Antibody recognition of a Desulfovibrio response regulator receiver protein

A surface of helices and loops offers a binder two kinds of chemistry at once: nonpolar side chains to cover, and backbone groups that need hydrogen-bond partners once water is displaced. An antibody Fv faced this problem on a response regulator receiver protein from Desulfovibrio. Every structure here was predicted, and every judgment of binding was drawn from those models without measurement.

Target sequence: MKRSILLQTGRPAVFAAFVEELERQGCAVTTVADAEACKKSVQGHAPALVVLDSASQEQAKQDVIDIMRVNALVHTAVVSDMPEDVFHDVMEGLGILASLPTSPAAEDARRVTRLLTELQA

Starting Fv: VH: QVQLVQSGAEVKKPGASVKVSCKAFGYTSTDNLMHWVRQAPGQGLEWVGWIHPKWGITNYAQKFQGRVTMTRDTSISTAYMELSRLRSDDTAVYYCARPPGGLKHRVLMLYWGQGTMVTVSS VL: DIQMTQSPSSVSASVGDRVTIACRASQSNVGGYNWYQQRPGKAPQLLIYAASKLQSGVPSRFSGSGSGTDFTLTINSLQPEDFATYYCQQMYQNVYTFGGGTKLEIK

Folding the sequences together gives this model.
Amino acid sequence: MKRSILLQTGRPAVFAAFVEELERQGCAVTTVADAEACKKSVQGHAPALVVLDSASQEQAKQDVIDIMRVNALVHTAVVSDMPEDVFHDVMEGLGILASLPTSPAAEDARRVTRLLTELQA
Amino acid sequence: QVQLVQSGAEVKKPGASVKVSCKAFGYTSTDNLMHWVRQAPGQGLEWVGWIHPKWGITNYAQKFQGRVTMTRDTSISTAYMELSRLRSDDTAVYYCARPPGGLKHRVLMLYWGQGTMVTVSS
Amino acid sequence: DIQMTQSPSSVSASVGDRVTIACRASQSNVGGYNWYQQRPGKAPQLLIYAASKLQSGVPSRFSGSGSGTDFTLTINSLQPEDFATYYCQQMYQNVYTFGGGTKLEIK
Repeated sequence: MKRSILLQTGRPAVFAAFVEELERQGCAVTTVADAEACKKSVQGHAPALVVLDSASQEQAKQDVIDIMRVNALVHTAVVSDMPEDVFHDVMEGLGILASLPTSPAAEDARRVTRLLTELQA
Repeated sequence: QVQLVQSGAEVKKPGASVKVSCKAFGYTSTDNLMHWVRQAPGQGLEWVGWIHPKWGITNYAQKFQGRVTMTRDTSISTAYMELSRLRSDDTAVYYCARPPGGLKHRVLMLYWGQGTMVTVSS
Repeated sequence: DIQMTQSPSSVSASVGDRVTIACRASQSNVGGYNWYQQRPGKAPQLLIYAASKLQSGVPSRFSGSGSGTDFTLTINSLQPEDFATYYCQQMYQNVYTFGGGTKLEIK
């Protein structure tokens, strides 16, 4: 019952520490390069979480909407440089689990896995 | 307490369209889909689709693609479902339904409207 | 698309009886299995969510169980208000599918 996480990023090296910690927490991490590969992967196998490192805020919003249309049970986290309160105001209603900093660290992975565990309880 | 109140019964001829409304009261919030579900007389429940009222995003069951349009007016907390090119087998009670809010249960159909009877007869 | 097979389609039972209703999905889903009760002339009401969790206000005589593709609703010690139609429901790849329903009638 390994928790599957899908990471969409054009910058995979930036996520090395984040991915390592997710795997240490028992997650299976799959990385894809772009939004089309991401949607196809969600269609084939619904992960517990999709982490979206989109090229812009507007693309991130569209990517979240696209995942919602494929499978509304799949949670999303969004990489953003916005302050937390600004992010939540701008992205309200999209059902985003968490925002992540532009260079996510091991702490961010622990926070994400904690949040996913709380949703399952 | 969320309450969903739907528009009244409709009688239509084949080929016409119908638009059913669903107004939400006691709205608490945020990441909610509004589902539409129908039930033909003496039959089971059939999912028609959902709309996300804030963003206007929709997802329709394949059976209704091309005939159903879901819209909303957020200023009056109201969602709409329009079904076109009606046939006699579209005769049903149409329900709106929504989850309690939040991320944990966002696919549940917890709150239901009272239903709107749509009768299609020649 | 997902098929949901619900059985039996109807059952006659007496007050005090134990009734079990089964639902089988054509595809497995990790946590989206729900049960609804519909009394005549009323909208459906959520009874069980996530296969086995009772919605607030639902009496403890109702229970749900199962995993994968096979799910059951059990009603222990039927009461007069339990005579209704019961529907299972799941979501798979954003398709929301109900079982065909089980009408529970007084014997």

Antibody residues are marked VH or VL and numbered sequentially along each chain; unmarked residues belong to the target. Each variant was made from, and compared with, the reference, meaning the best design up to that point.

The first variant, VL Met91→Val/Asn94→Trp, altered CDR-L3. The methionine had rested against Leu73, while the asparagine had hydrogen-bonded to the Arg69 backbone and touched Val70 and Asn71. The pair was expected to hurt greatly, and no reliable binding arrangement emerged. An indole may have been too bulky for the asparagine's place, although the shorter valine could also have contributed.

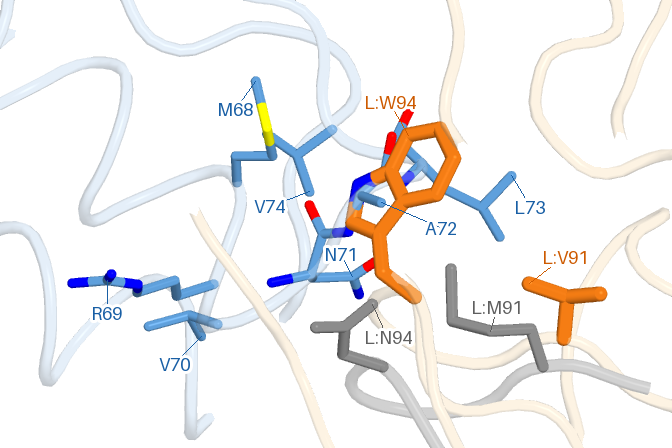
VL Met91→Val/Asn94→Trp laid onto the starting pose beside Arg69 to Leu73, with old side chains gray, new ones orange and target residues blue. Only one of the repeated predictions is pictured each time, with dashes for its possible hydrogen bonds; the text follows the consensus of the predictions, so the two can differ.

VH Ile57→Trp replaced a CDR-H2 side chain that lay against the helical residues Ile65 and Arg69. This was expected to hurt. The Fv could no longer be placed with confidence, suggesting that the helix face accommodated a compact aliphatic group better than a broad, rigid ring.

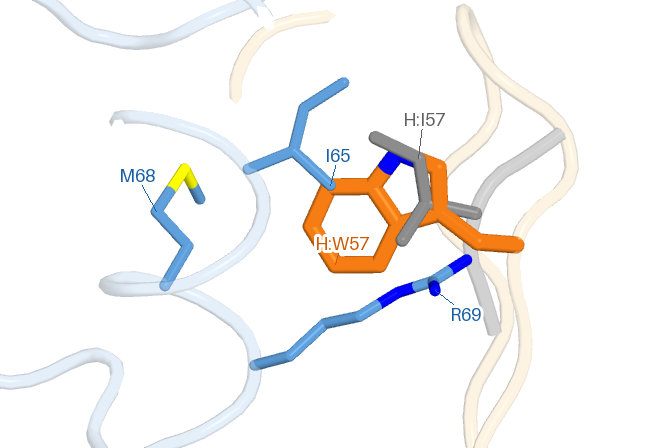
VH Ile57→Trp beside Ile65, Met68 and Arg69.

VL Lys53→Met removed a charge from CDR-L2, where the lysine had grazed Gln120 and Ala121. Predicted binding was about the same, and the starting design remained the reference. Methionine found no lasting partner, and so marginal a contact had probably contributed little.

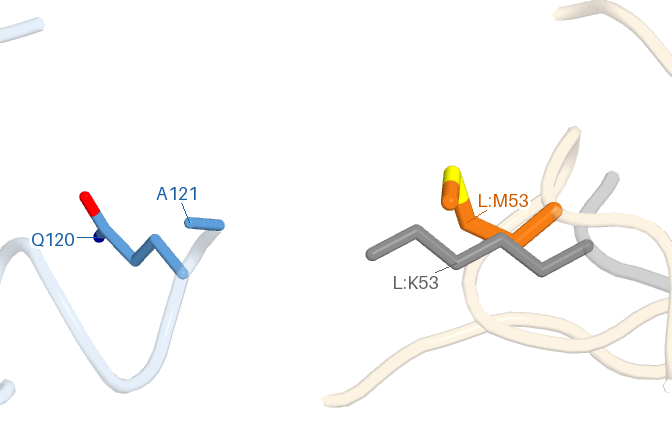
VL Lys53→Met near Gln120 and Ala121.

VL Met91→His exchanged the flexible thioether beside Leu73 for an imidazole. The replacement was expected to help greatly, and this variant became the reference. Histidine still lay against Leu73, but contacts shifted elsewhere: VH Trp50 gained Ala72, VH Trp55 gained Ile65 and VH Ile57 gained Met68. Meanwhile Gly93 lost its backbone hydrogen bond with VH Asp31 and its packing with VH His52, and the salt bridge between VH Lys54 and Glu92 opened. The flat, polar ring may have seated the Fv more favorably against the target's nonpolar patch.

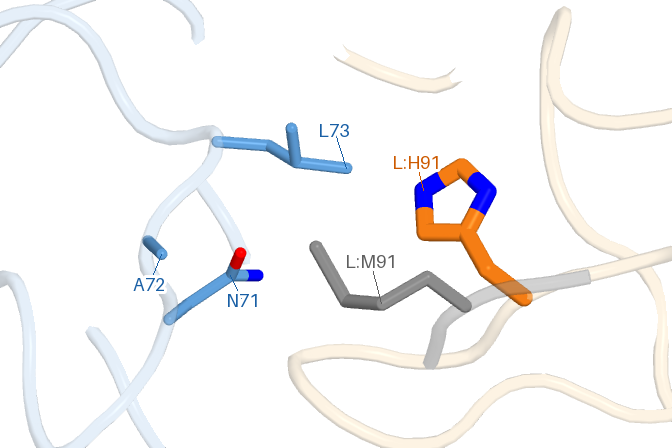
VL Met91→His beside Asn71, Ala72 and Leu73.

In VL Gly31→Glu/Tyr96→Trp, the glycine had made no steady contact and the tyrosine had only brushed Leu73. Together the replacements were expected to help, and both were carried forward. Tryptophan now packed against Leu73, whereas glutamate had no consistent partner. Fuller burial of the leucine by the larger ring was a plausible cause, though neither change was tested alone.

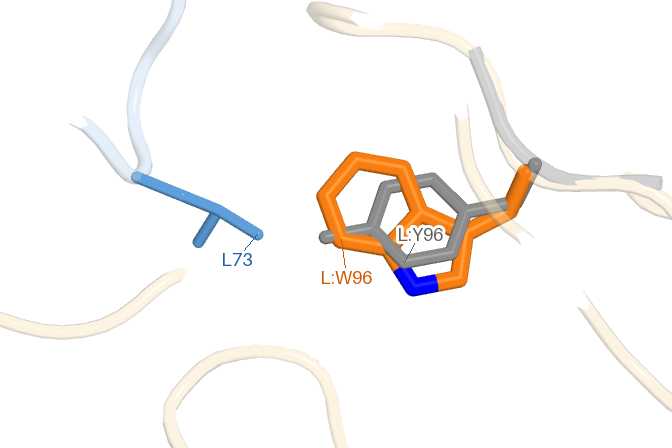
VL Tyr96→Trp beside Leu73.

VL Asn29→Asp/Gln93→Asn changed a CDR-L1 asparagine with no stable contact and shortened a glutamine hydrogen-bonded to the Gln43 backbone. Expected to help, this pair entered the reference. The aspartate touched Ala46 and hydrogen-bonded to Asn71, while the shorter amide kept the bond to Gln43. Elsewhere, VH Lys54 regained its salt bridge, VH Trp50 met Met68 and VL Lys53 bonded to the Ala121 backbone, although VH Leu33 left Ala72 and VH Trp55 lost a bond to the Gly93 backbone. A carboxylate is a strong hydrogen-bond acceptor and may have suited Asn71, but its share of the gain could not be separated.

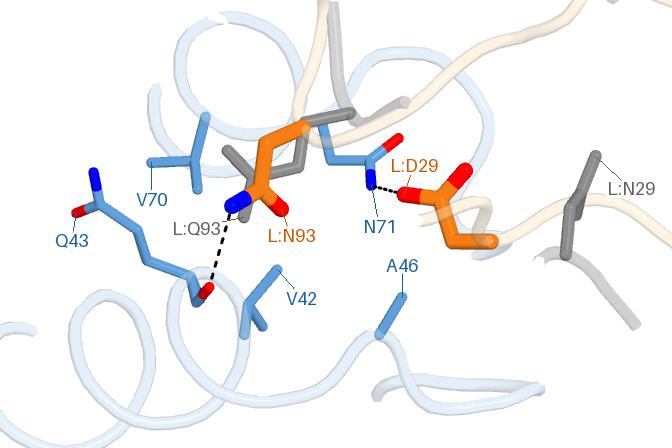
VL Asn29→Asp/Gln93→Asn among Gln43, Ala46 and Asn71.

VH Arg106→Ser/VL His91→Leu replaced two neighbors of Leu73. The arginine, in CDR-H3, had also hydrogen-bonded to that residue's backbone and to His75. The combination was expected to hurt severely and yielded no dependable model of the complex. Serine probably lacked the reach to replace the arginine's bonds, and leucine offered neither the flatness nor the polarity of histidine; either loss might have mattered.

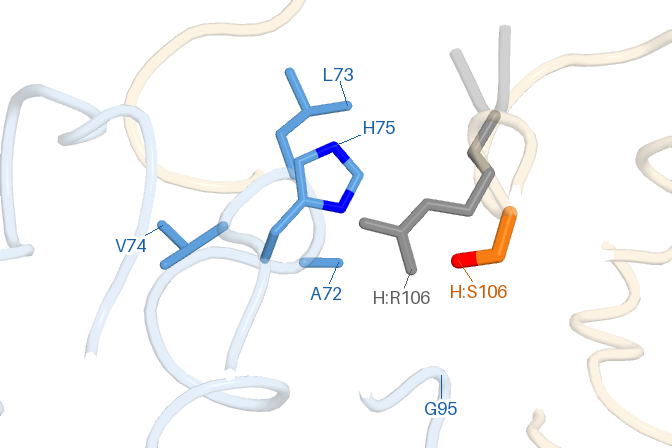
VH Arg106→Ser near Leu73, Val74, His75 and Gly95.

VH Lys54→Ser/VL Trp96→Phe involved the lysine paired with Glu92 and the indole covering Leu73. These replacements were expected to hurt. Serine merely skimmed Gly93, and phenylalanine held no steady contact. Backbone bonds also rearranged, with Gly93 passing from VH His52 to VH Trp55 and VH Arg106 moving from Leu73 to Val74, while VL Asp29 left Ala46. Both smaller side chains apparently fell short of the former partners.

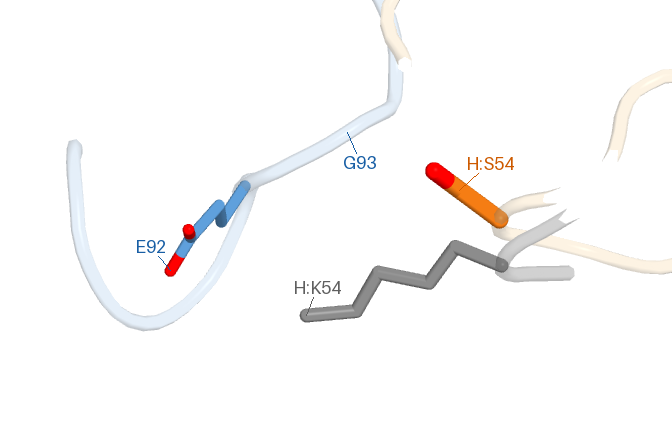
VH Lys54→Ser beside Glu92 and Gly93.

VH Thr30→Tyr enlarged a CDR-H1 residue in glancing contact with Glu92 and Gly93. It was expected neither to help nor to hurt, and was not retained. Tyrosine touched the same residues just as lightly, and VH Asp31 lost its packing against Gly93. This position seemed peripheral enough to tolerate a ring without profiting from it.

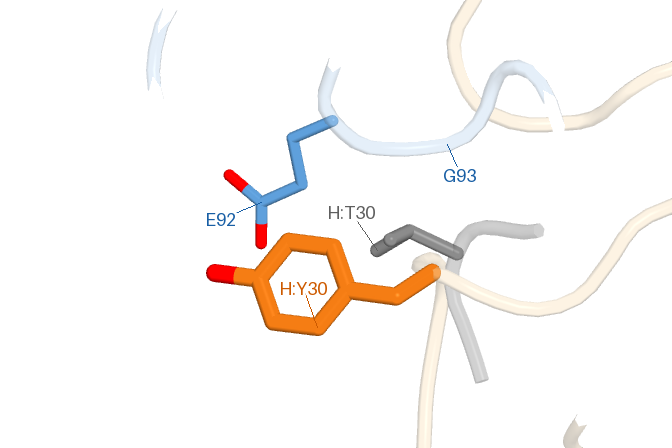
VH Thr30→Tyr near Glu92 and Gly93.

VH Asp31→Asn neutralized the adjacent side chain, which had rested on Gly93. Little change in binding was expected, so the reference stood. Asparagine kept that contact and added a hydrogen bond to the Gly93 backbone; VH Lys54 packed against Glu92, but VL Lys53 lost its bond to Ala121. The gains and losses may have canceled, particularly since a new hydrogen bond often just replaces one to water.

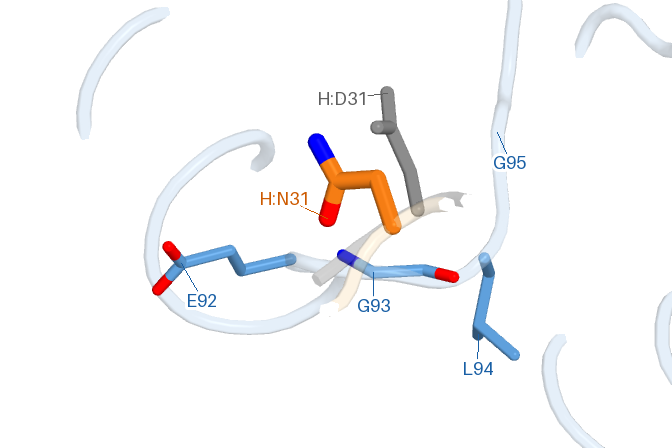
VH Asp31→Asn beside the loop from Glu92 to Gly95.

VH Lys54→Asn/VL Asp29→His replaced the salt-bridge partner of Glu92 and the carboxylate that met Ala46 and Asn71. The variant was expected to hurt binding. Asparagine bonded to the Glu92 backbone instead, and histidine made no persistent contact. Ala72 gained contacts with VH Leu33 and VH Arg106, while VH Trp50 left Met68 and VL Lys53 lost its bond. The charged side chains probably suited these sites better, although their separate contributions remained unresolved.

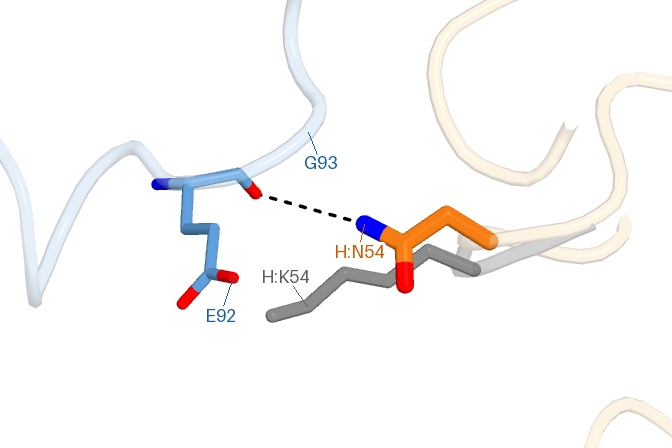
VH Lys54→Asn beside Glu92 and Gly93.

In VH Leu103→Ile/VL Asn94→Phe, the leucine had covered Gly95 and Leu97. The asparagine had nestled against Val70 and Asn71, hydrogen-bonding to the backbones of Met68, Arg69, Val70 and Ala72. The changes were expected to hurt greatly, and the Fv's placement became uncertain. A phenyl ring cannot reproduce an amide's bonds at a helix end, an explanation consistent with the earlier tryptophan variant. Both aromatics came with a second replacement, however, and here the altered branching of isoleucine might also have been costly.

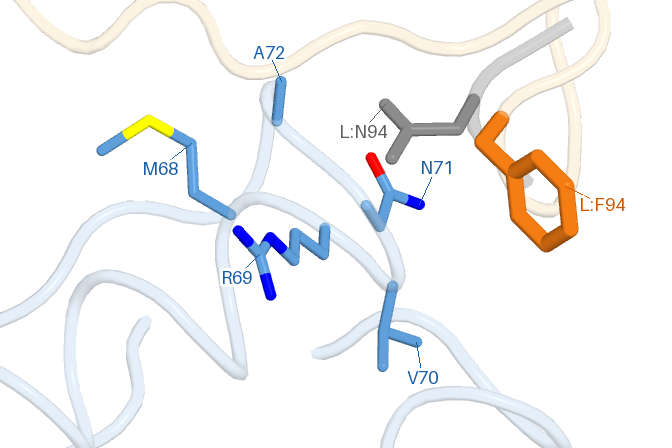
VL Asn94→Phe beside the segment from Met68 to Ala72.

VH Asp31→Asn/Val107→Phe combined the amide replacement beside Gly93 with enlargement of a valine that touched Leu73. This pairing was expected to hurt badly. Asparagine again bonded to the Gly93 backbone and phenylalanine still reached Leu73, but VL Asp29 lost both Ala46 and Asn71. Because the asparagine alone had been neutral, phenylalanine was the likely cause, perhaps by wedging VL away from the target.

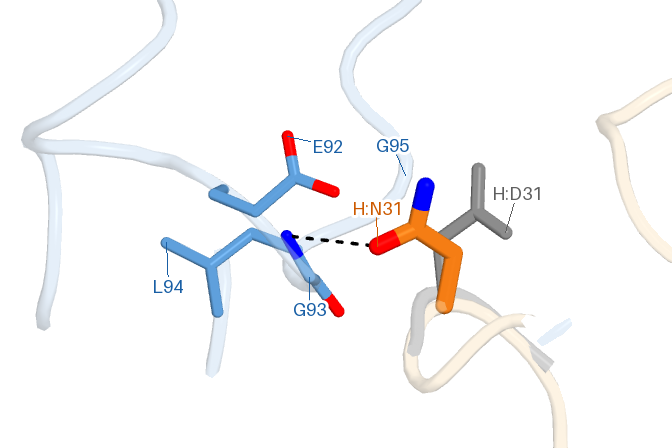
VH Asp31→Asn with Glu92, Gly93, Leu94 and Gly95.

VH Lys104→Thr/VL Asp29→Val changed a lysine that lay along Leu119 and bonded to the Ala121 backbone, together with the aspartate at Ala46 and Asn71. The two were expected to hurt greatly. Threonine scarcely reached Leu119, and valine had no steady partner. VL Glu31 now touched Leu73, but VH Trp55 left Lys61 and VL Lys53 lost its bond to Ala121. The short, branched side chains probably released polar attachments on separate parts of the site.

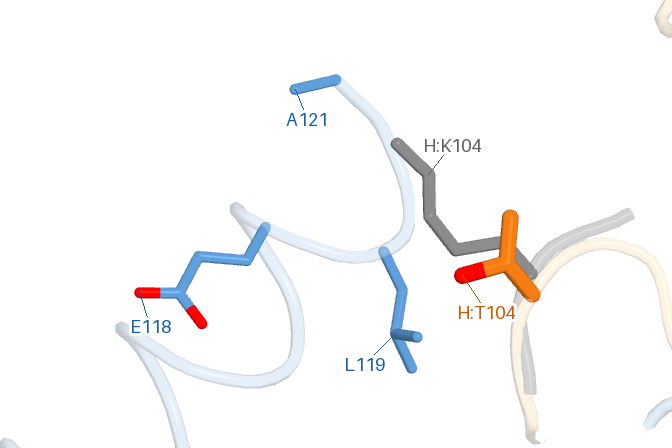
VH Lys104→Thr near Glu118, Leu119 and Ala121.

The best design overall therefore kept the starting VH and carried VL Asn29→Asp/Gly31→Glu/Met91→His/Gln93→Asn/Tyr96→Trp. It was predicted to bind far better than the start, with a confidently modeled interface.

Final Fv: VH: QVQLVQSGAEVKKPGASVKVSCKAFGYTSTDNLMHWVRQAPGQGLEWVGWIHPKWGITNYAQKFQGRVTMTRDTSISTAYMELSRLRSDDTAVYYCARPPGGLKHRVLMLYWGQGTMVTVSS VL: DIQMTQSPSSVSASVGDRVTIACRASQSDVEGYNWYQQRPGKAPQLLIYAASKLQSGVPSRFSGSGSGTDFTLTINSLQPEDFATYYCQQHYNNVWTFGGGTKLEIK

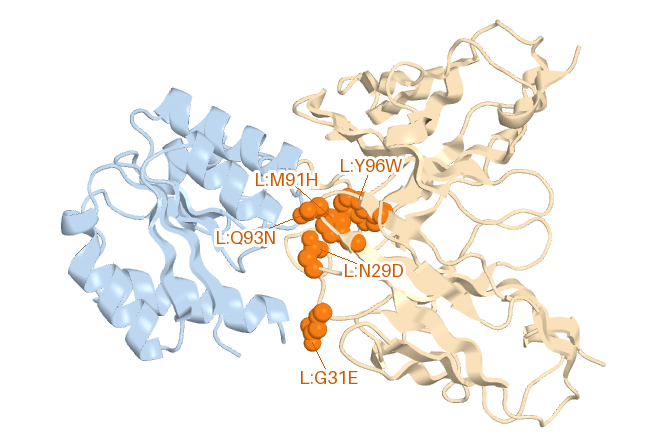
The final complex, with the target pale blue, the Fv pale orange and side chains that differ from the start as orange spheres.

The predictions favored a fitted enclosure of Leu73 by VL His91, VL Trp96, VH Arg106 and VH Val107, with the histidine the only improvement established in isolation. Nearby, VH Trp50, VH Trp55 and a compact VH Ile57 covered the helix from Lys61 to Arg69, and VH Leu103 covered Leu97. The preferred polar groups were a small amide at VL 94 for the backbone at the helix end, a long donor at VH 106, a carboxylate at VL 29 for Asn71, and lysines at VH 54 and VH 104 for Glu92 and the target's C terminus, although these preferences rested on paired replacements. The changes tried at VH 30, VH 31 and VL 53 mattered little. What the models disfavored was aromatic bulk at VH 57 and probably at VH 107 and VL 94, along with shortening the charged side chains that reached the target's polar groups.